# Tuning a minibinder against acylphosphatase

The target was an acylphosphatase from Pseudomonadota, a small enzyme that hydrolyzes acyl phosphates.

Target sequence: MIARRYRVSGRVQGVSFRAWLQDEARHAGLAGWCRNRLDGSVETVLCGGEGDVAAMAARLQQGPSHAKVEQVEDLGETDLVDGDFEIRPTG

The starting design, a 67-residue minibinder: QRTYSREEVDDLQDYAYGLYKKALDNGASEEAKEFYELVIGVFIESPDEDPSVIYNAIREIIERFLQ

Here is the predicted structure of the unmutated complex.
């Protein structure tokens, strides 16, 4: 079990990025969360097996069909997260 | 009349995404795709529009889909 934090930049808000990510993460059996940031980015923590986290992180480069992802920044390991994958309030 | 924030628009889009995925899972792929393209089109075609106008337009699309 690992947890890694990412910041996704580009046209990533207003395109259902958070809902897409929640759906994909739940299907992959990942815990964690995502939220819109006030700077226009999406922040996420992906928690699960190393391979599953790496695979989901790679998918952040694409996002949902209407997103235009310009950068996925890996912010490093963070605390493990229990429970289901959640959307958190914008901050 | 009630006004809506950008965050409320984002939350409504997330709700619409859930309806879209449920419809896909139930085998209604053409209807689900049409629905979701209409929802996303509201924001993408007019990103500078008043969030309340966007919200109300998306809500109407949702209401028609659920009938």
């Amino acid at each position: 079990m690992i947890a890694r934090r990412y910041r996704v930049s580009g046209r990533v808000q207003g395109v259902s990025f958070r809902a897409w990510l929640q759906d994909e993460a739940r299907h992959a059996g990942l815990a964690g969360w995502c939220r819109n940031r006030l700077d226009g980015s999406v922040e996420t923590v992906l928690c699960g097996g190393e391979g599953d986290v790496a695979a989901m992180a790679a998918r952040l480069q694409q996002g949902p069909s209407h997103a235009k992802v310009e950068q996925v920044e890996d912010l490093g390991e963070t605390d493990l997260v229990d429970g289901d994958f959640e959307i958190r309030p914008t901050g | 009349q009630r006004t809506y924030s950008r965050e409320e628009v984002d939350d409504l889009q997330d709700y619409a995404y859930g309806l879209y995925k449920k419809a896909l899972d139930n085998g209604a792929s053409e209807e689900a795709k049409e629905f979701y393209e209409l929802v996303i089109g509201v924001f993408i075609e007019s990103p500078d529009e008043d969030p309340s106008v966007i919200y109300n337009a998306i809500r109407e699309i949702i209401e028609r889909f659920l009938q």

The site on the target centered on a loop containing Gln13, Gly14, Val15 and Ser16, and the following helix with Arg18, Ala19, Trp20 and Asp23. Nearby lay Asn36 on a strand and His66 on another loop. The binder faced this surface with its first two helices.

All structures and outcomes were computed, with nothing measured at the bench. Each design was made from the best one so far, the incumbent, and compared with it. Mutations always refer to the binder.

## Design 1: E7L+D14E

Both mutations lay in the binder's first helix. Glu7 grazed the target's Pro89 and Thr90, while Asp14 formed a salt bridge with its Arg18 and rested against Ala19. The design scored far below the incumbent, with no reliable pose. Glutamate keeps the charge but reaches farther, which may have spoiled the fit, although E7L could also have been responsible.

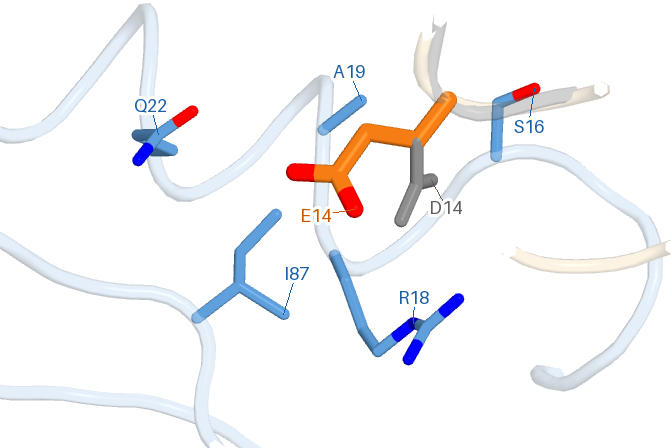
D14E laid onto the earlier design's pose near target Ser16, Arg18 and Ala19, with the old side chain gray, the new one orange and target residues blue. These views use one predicted model apiece and draw its polar contacts as dashes; the discussion ignores those that don't recur across predictions.

## Design 2: K21H

Lys21, farther along the first helix, lay against the target's Asp23 and formed a salt bridge with it. With histidine there, computed binding fell sharply and the binder could not be placed with confidence. Histidine is shorter and mostly neutral, so it probably could not replace the ion pair.

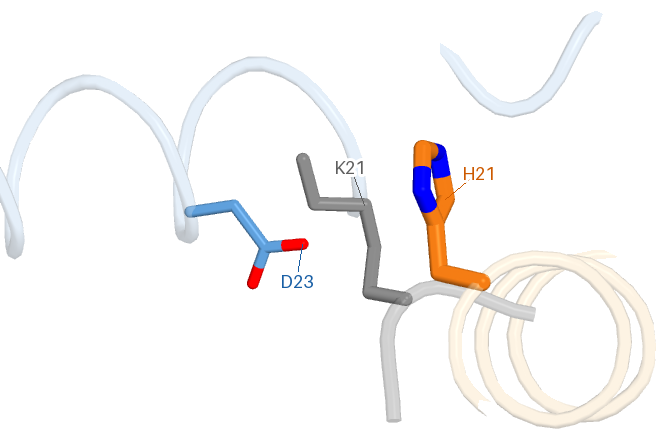
K21H beside the target's Asp23.

## Design 3: E7D+I40Y

This design shortened the peripheral Glu7 and replaced Ile40, which reached from the second helix to the target's Val15 and His66. The calculation disfavored it. Asp7 leaned on the target's Thr90, and Tyr40 touched His66 but no longer Val15. A flat ring may fit that hydrophobic spot less well than isoleucine, though the two mutations were not separated.

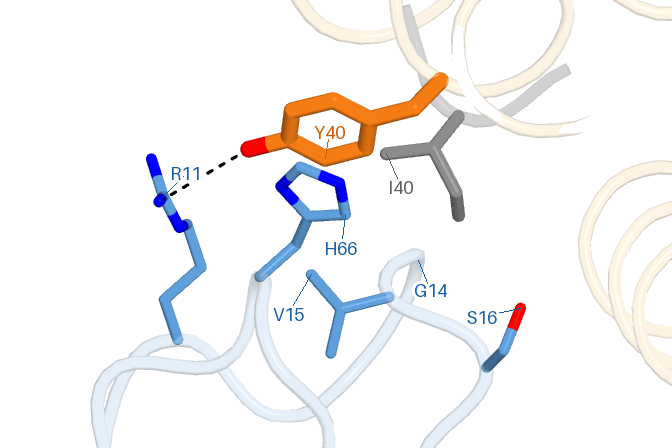
I40Y among the target's Arg11, Gly14, Val15, Ser16 and His66.

## Design 4: D10E+Y17A

In the first helix, Asp10 hydrogen-bonded to the target's Asn36 and made a backbone hydrogen bond with Arg18. Tyr17 covered the target's Ser16, Ala19 and Trp20. Changing both sent computed binding steeply down and left the pose uncertain. Removing a broad ring and lengthening a hydrogen-bonding side chain could each have contributed.

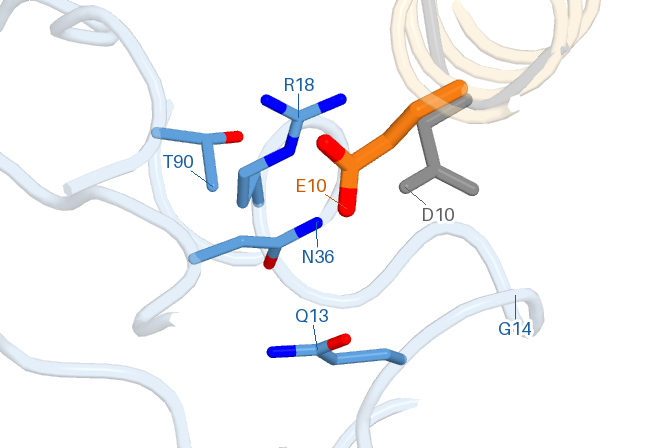
D10E laid onto the earlier design's pose, near target Gly14, Arg18 and Asn36.

## Design 5: Q13A+P47I

The binder's Gln13 lay against the target's Gly14 and hydrogen-bonded to its backbone, whereas Pro47 sat in a loop without steady target contact. The pair was strongly disfavored, and no dependable complex emerged. Alanine's side chain cannot hydrogen-bond, but losing proline might also have loosened the binder's loop.

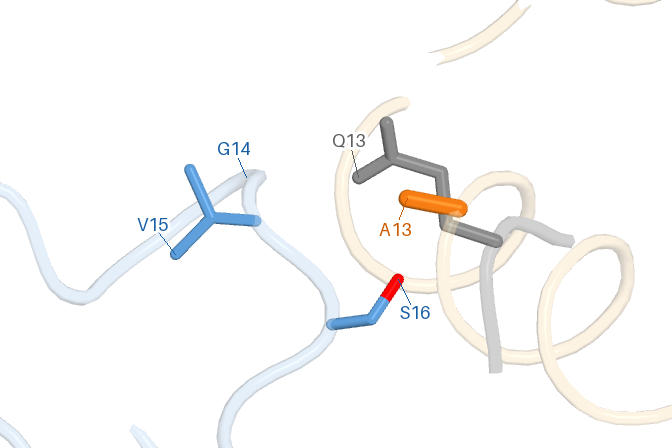
Q13A next to target Gly14, Val15 and Ser16.

## Design 6: E7T+D14Y

Threonine replaced Glu7 at the rim, and tyrosine replaced Asp14, the partner of the target's Arg18. This design scored far below the incumbent and had no convincing pose. Trading a small anion for a large neutral ring was a plausible cause, though E7T came with it.

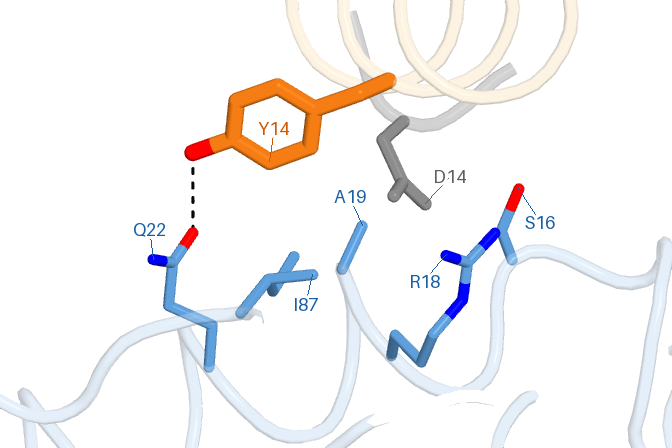
D14Y with target Ser16, Arg18, Ala19, Gln22 and Ile87.

## Design 7: Y17L

Here Tyr17 alone was changed, exchanging the ring over the target's Ser16, Ala19 and Trp20 for leucine. Computed binding dropped a long way, and the binder's placement became unreliable. Being hydrophobic was apparently not enough, as the patch seemed to need the reach and flat face of an aromatic ring.

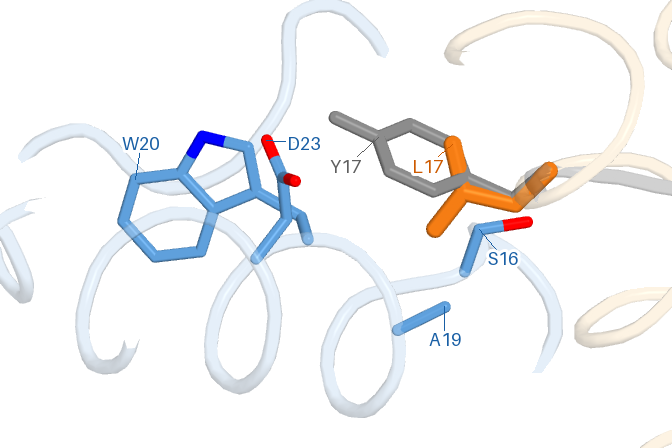
Y17L laid onto the earlier design's pose, near target Ser16, Ala19, Trp20 and Asp23.

## Design 8: Q13S

Serine took the place of the binder's Gln13, which had bonded to the backbone of the target's Gly14. The design scored below the incumbent. Ser13 made a backbone hydrogen bond with the target's Ser16 instead, and the binder's Asp10 and Asp14 gained bonds to the backbones of Gly14 and Ala19, respectively. These evidently did not make up for glutamine, perhaps because its longer side chain also covered Gly14.

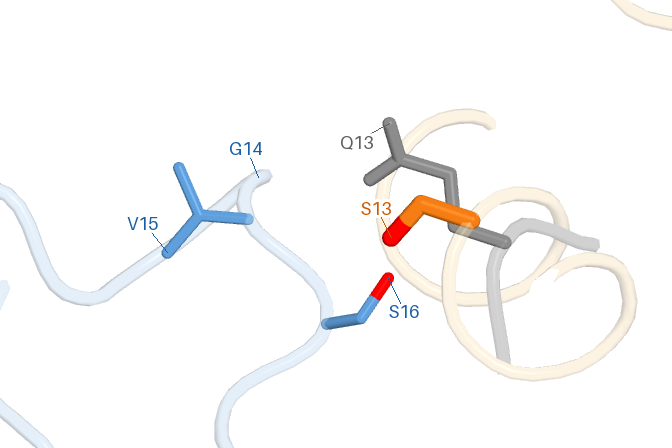
Q13S beside the target's Gly14, Val15 and Ser16.

## Design 9: Y17R

Arginine offered a long, charged alternative to Tyr17 on the target's Ser16, Ala19 and Trp20. The calculation heavily disfavored it and settled on no trustworthy pose. A flexible cation probably made a poor cover for this largely nonpolar patch, especially with the target's positive Arg18 nearby.

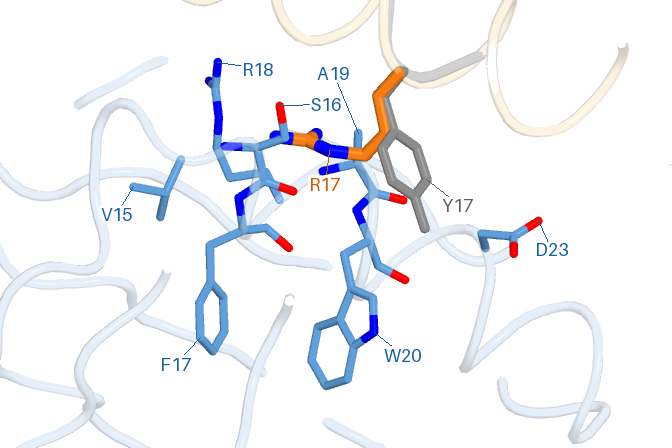
Y17R laid onto the earlier design's pose, with target residues including Ser16, Arg18, Ala19 and Trp20.

## Design 10: D14V

This mutation isolated Asp14, with its salt bridge to the target's Arg18 and its contact with Ala19. Computed binding went down sharply, and no clear pose remained. Valine cannot pair with arginine, and its branching close to the backbone suits helices poorly, so both effects may have counted.

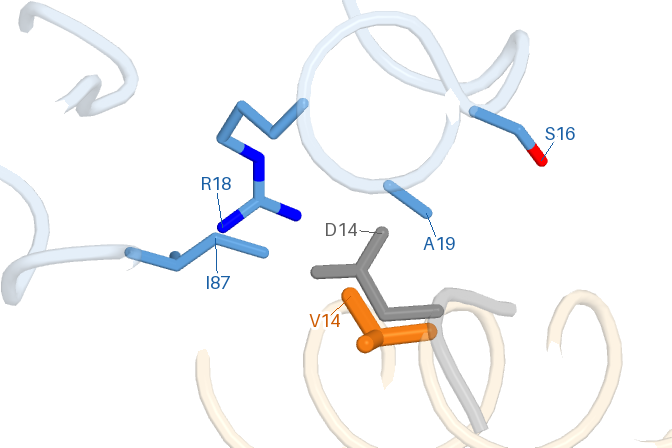
D14V near target Ser16, Arg18, Ala19 and Ile87.

## Design 11: D14L

Leucine was next to replace Asp14 opposite the target's Arg18 and Ala19. It scored below the incumbent, though by less than valine had.

Leu14 nestled against the target's Arg18 and Ile87. The binder's Arg6 gained a hydrogen bond to the target's Gln13, and Asp10 gained one to Thr90 along with contact with Arg18. However, the binder's Asp11 lost its own salt bridge to Arg18, Tyr17 left Trp20, and Ile40 left Val15. Leucine's hydrophobic contacts seemed to compensate only partly for the lost ion pairs and packing.

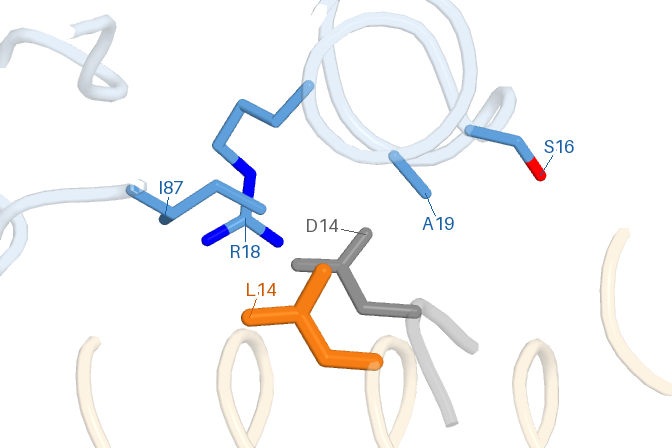
D14L with the target's Ser16, Arg18, Ala19 and Ile87.

## Design 12: E7A

Glu7, which only brushed the target's Pro89 and Thr90, was trimmed to alanine. Computed binding went down. Ala7 made no steady contact with the target, but losing so faint a touch did not readily explain the decline.

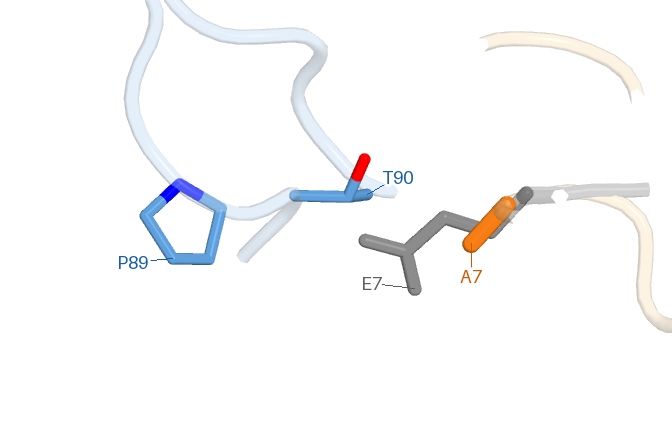
E7A near the target's Pro89 and Thr90.

## Design 13: D10S

Serine replaced Asp10, which had hydrogen-bonded with the target's Arg18 and Asn36. The calculation disfavored the swap. Ser10 only skimmed those two residues, suggesting that a lone hydroxyl lacked the reach and charge that suited this polar spot.

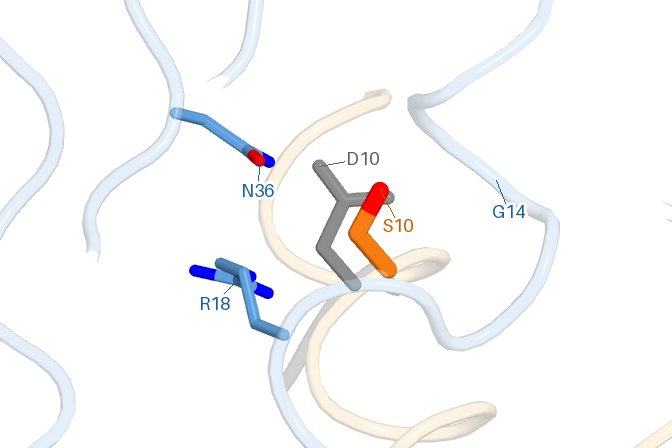
D10S facing target Gly14, Arg18 and Asn36.

## Design 14: Q13D+Y36L

Two of the binder's hydrogen-bonding residues changed together: Gln13, bonded to the backbone of the target's Gly14, and Tyr36 in the second helix, bonded to Ser16. The design scored far below the incumbent, without a credible pose. Aspartate cannot donate a hydrogen bond as glutamine can, and leucine has no polar group, so either might have lost its hold on the target's loop.

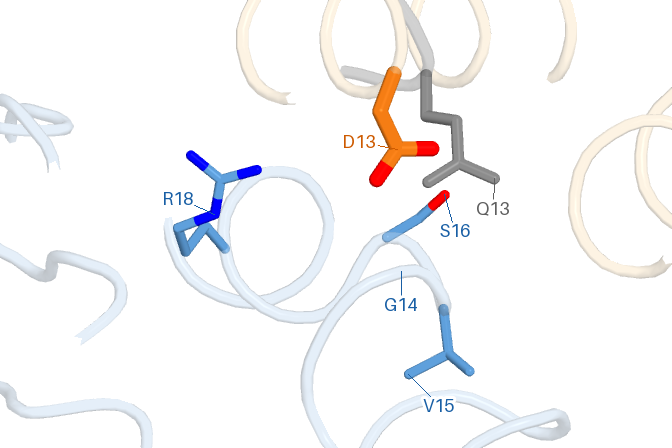
Q13D beside target Gly14, Val15, Ser16 and Arg18.

## Design 15: R6K+K21N

Arg6, early in the first helix, lightly touched the target's Gln13 and Gly14, while Lys21 paired with its Asp23. Computed binding went down with this combination, and the pose was uncertain. Losing lysine's charge was the likelier cause, in line with K21H, but R6K was not tested alone.

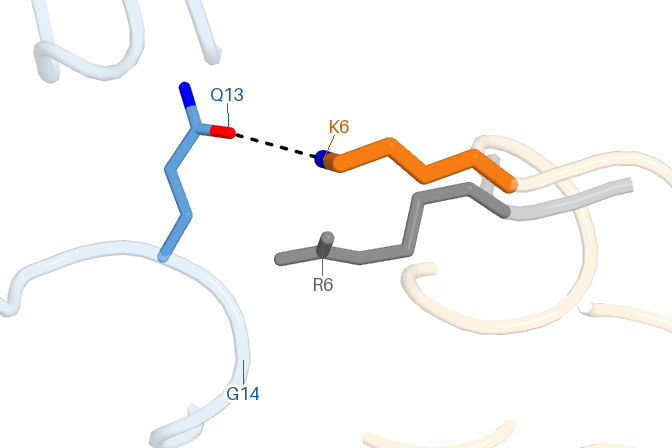
R6K near the target's Gln13 and Gly14.

## Design 16: D14W+E37G

Tryptophan replaced Asp14 opposite the target's Arg18, and glycine replaced Glu37, which hydrogen-bonded from the second helix to the target's His66. The calculation disfavored this by a wide margin and could not place the binder reliably. Both carboxylates were gone, and glycine may also have weakened the helix.

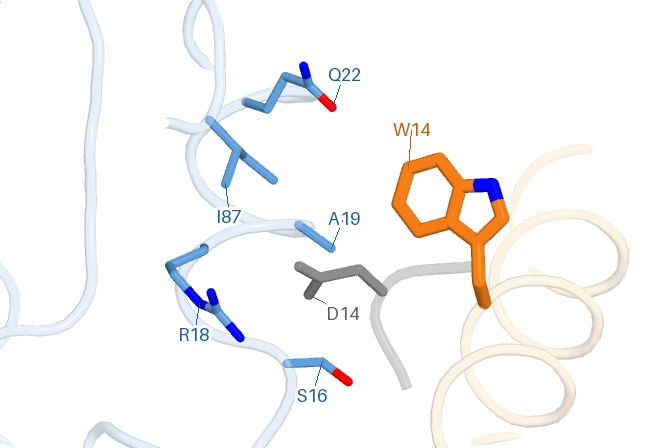
D14W among target Ser16, Arg18, Ala19, Gln22 and Ile87.

## Design 17: E37D

Glu37, the hydrogen-bond partner of the target's His66, was shortened by one carbon. The design scored above the incumbent and took its place, so E37D was carried forward. Asp37 kept the bond to His66. The contacts alone did not explain the gain, although a shorter side chain may give up less freedom in making the same bond.

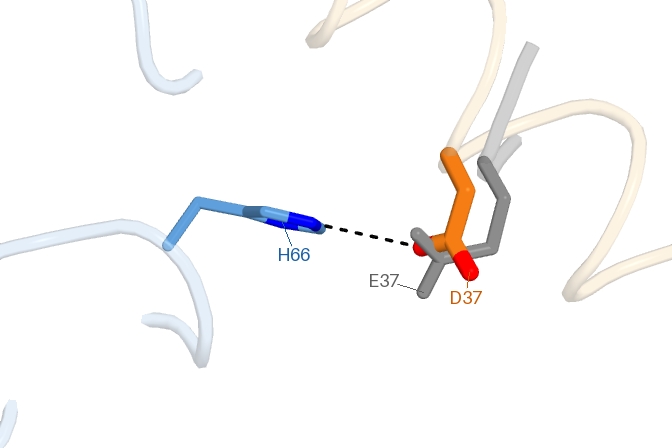
E37D beside the target's His66.

## Design 18: D10S

D10S was tried again, now alongside Asp37, in an incumbent whose Asp10 hydrogen-bonded to the target's Asn36. Computed binding went down. Ser10 again made only glancing contact with the target's Arg18 and Asn36, and a hydrogen bond gained between the binder's Glu7 and the target's Thr90 did not offset the loss. Serine looked too short in both settings.

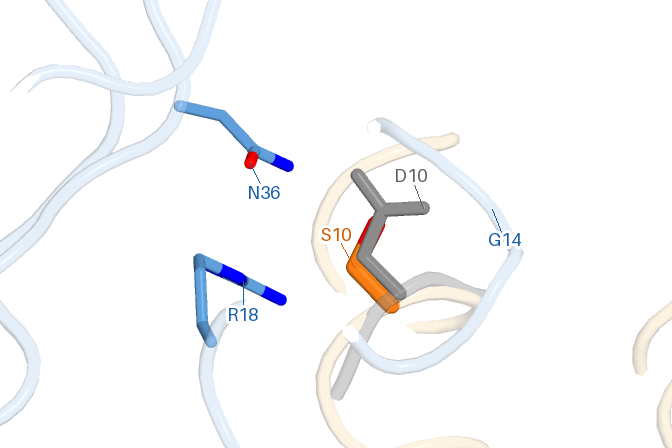
D10S with the target's Gly14, Arg18 and Asn36.

## Design 19: E7S+Y36Q

In the incumbent, Glu7 hydrogen-bonded to the backbone of the target's Thr90, while Tyr36 hydrogen-bonded to Ser16 and pressed against both Ser16 and His66. Replacing the two was strongly favored by the calculation, and both mutations were kept.

Ser7 had no steady target contact, and Gln36 retained the bond to Ser16 without the ring's packing. A slimmer polar side chain may have let the second helix settle better. Still, neither mutation was tested alone, and the contacts did not account for so large a gain.

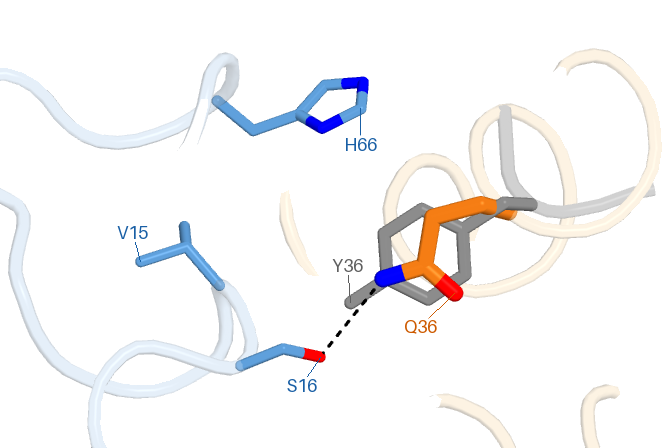
Y36Q near target Val15, Ser16 and His66.

## The final design

The best design overall was design 19, which carried E7S+Y36Q+E37D. It scored far above the start, and its interface was predicted with confidence.

Final sequence: QRTYSRSEVDDLQDYAYGLYKKALDNGASEEAKEFQDLVIGVFIESPDEDPSVIYNAIREIIERFLQ

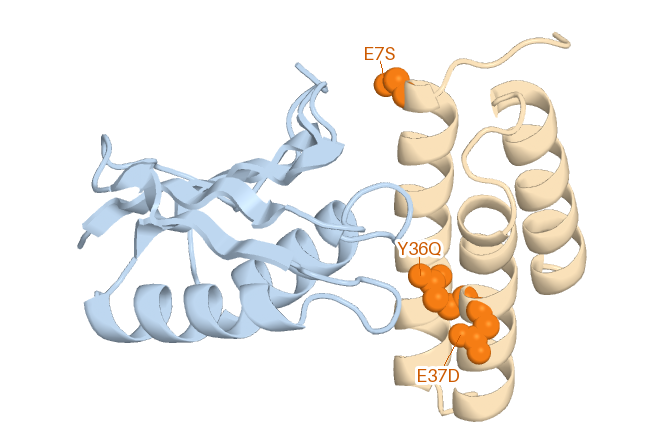
The whole final complex, with the target pale blue, the binder pale orange and the side chains that differ from the start as orange spheres.

## What this target wants from a binder

On the binder's first helix, the predictions favored short carboxylates at positions 10 and 14, facing the target's Asn36 and Arg18. They also favored glutamine at 13 against the backbone of the target's Gly14, tyrosine at 17 across Ser16, Ala19 and Trp20, and lysine at 21 opposite Asp23.

On the second helix, they favored modestly sized polar side chains: aspartate at 37 for the target's His66, and glutamine at 36 for Ser16, the latter supported only in combination with Ser7. Hydrophobic residues completed the modelled interface, with the binder's Ile40 on the target's Val15 and His66, Phe43 on Gly14, and Ile44 on Arg11, Val15 and His66. Phe43 and Ile44 were never varied.

The calculation argued against hydrophobic replacements for the binder's Asp14, leucine or arginine in place of Tyr17, serine at 10 or 13, and giving up the charge at 21. Tyrosine at 40 was also suspect, though tried only in a pair, and position 7 gave no simple rule. Extra contacts did not guarantee stronger predicted binding, and the favored designs kept the hydrogen bonds to the target's Ser16 and His66 while making them with smaller side chains.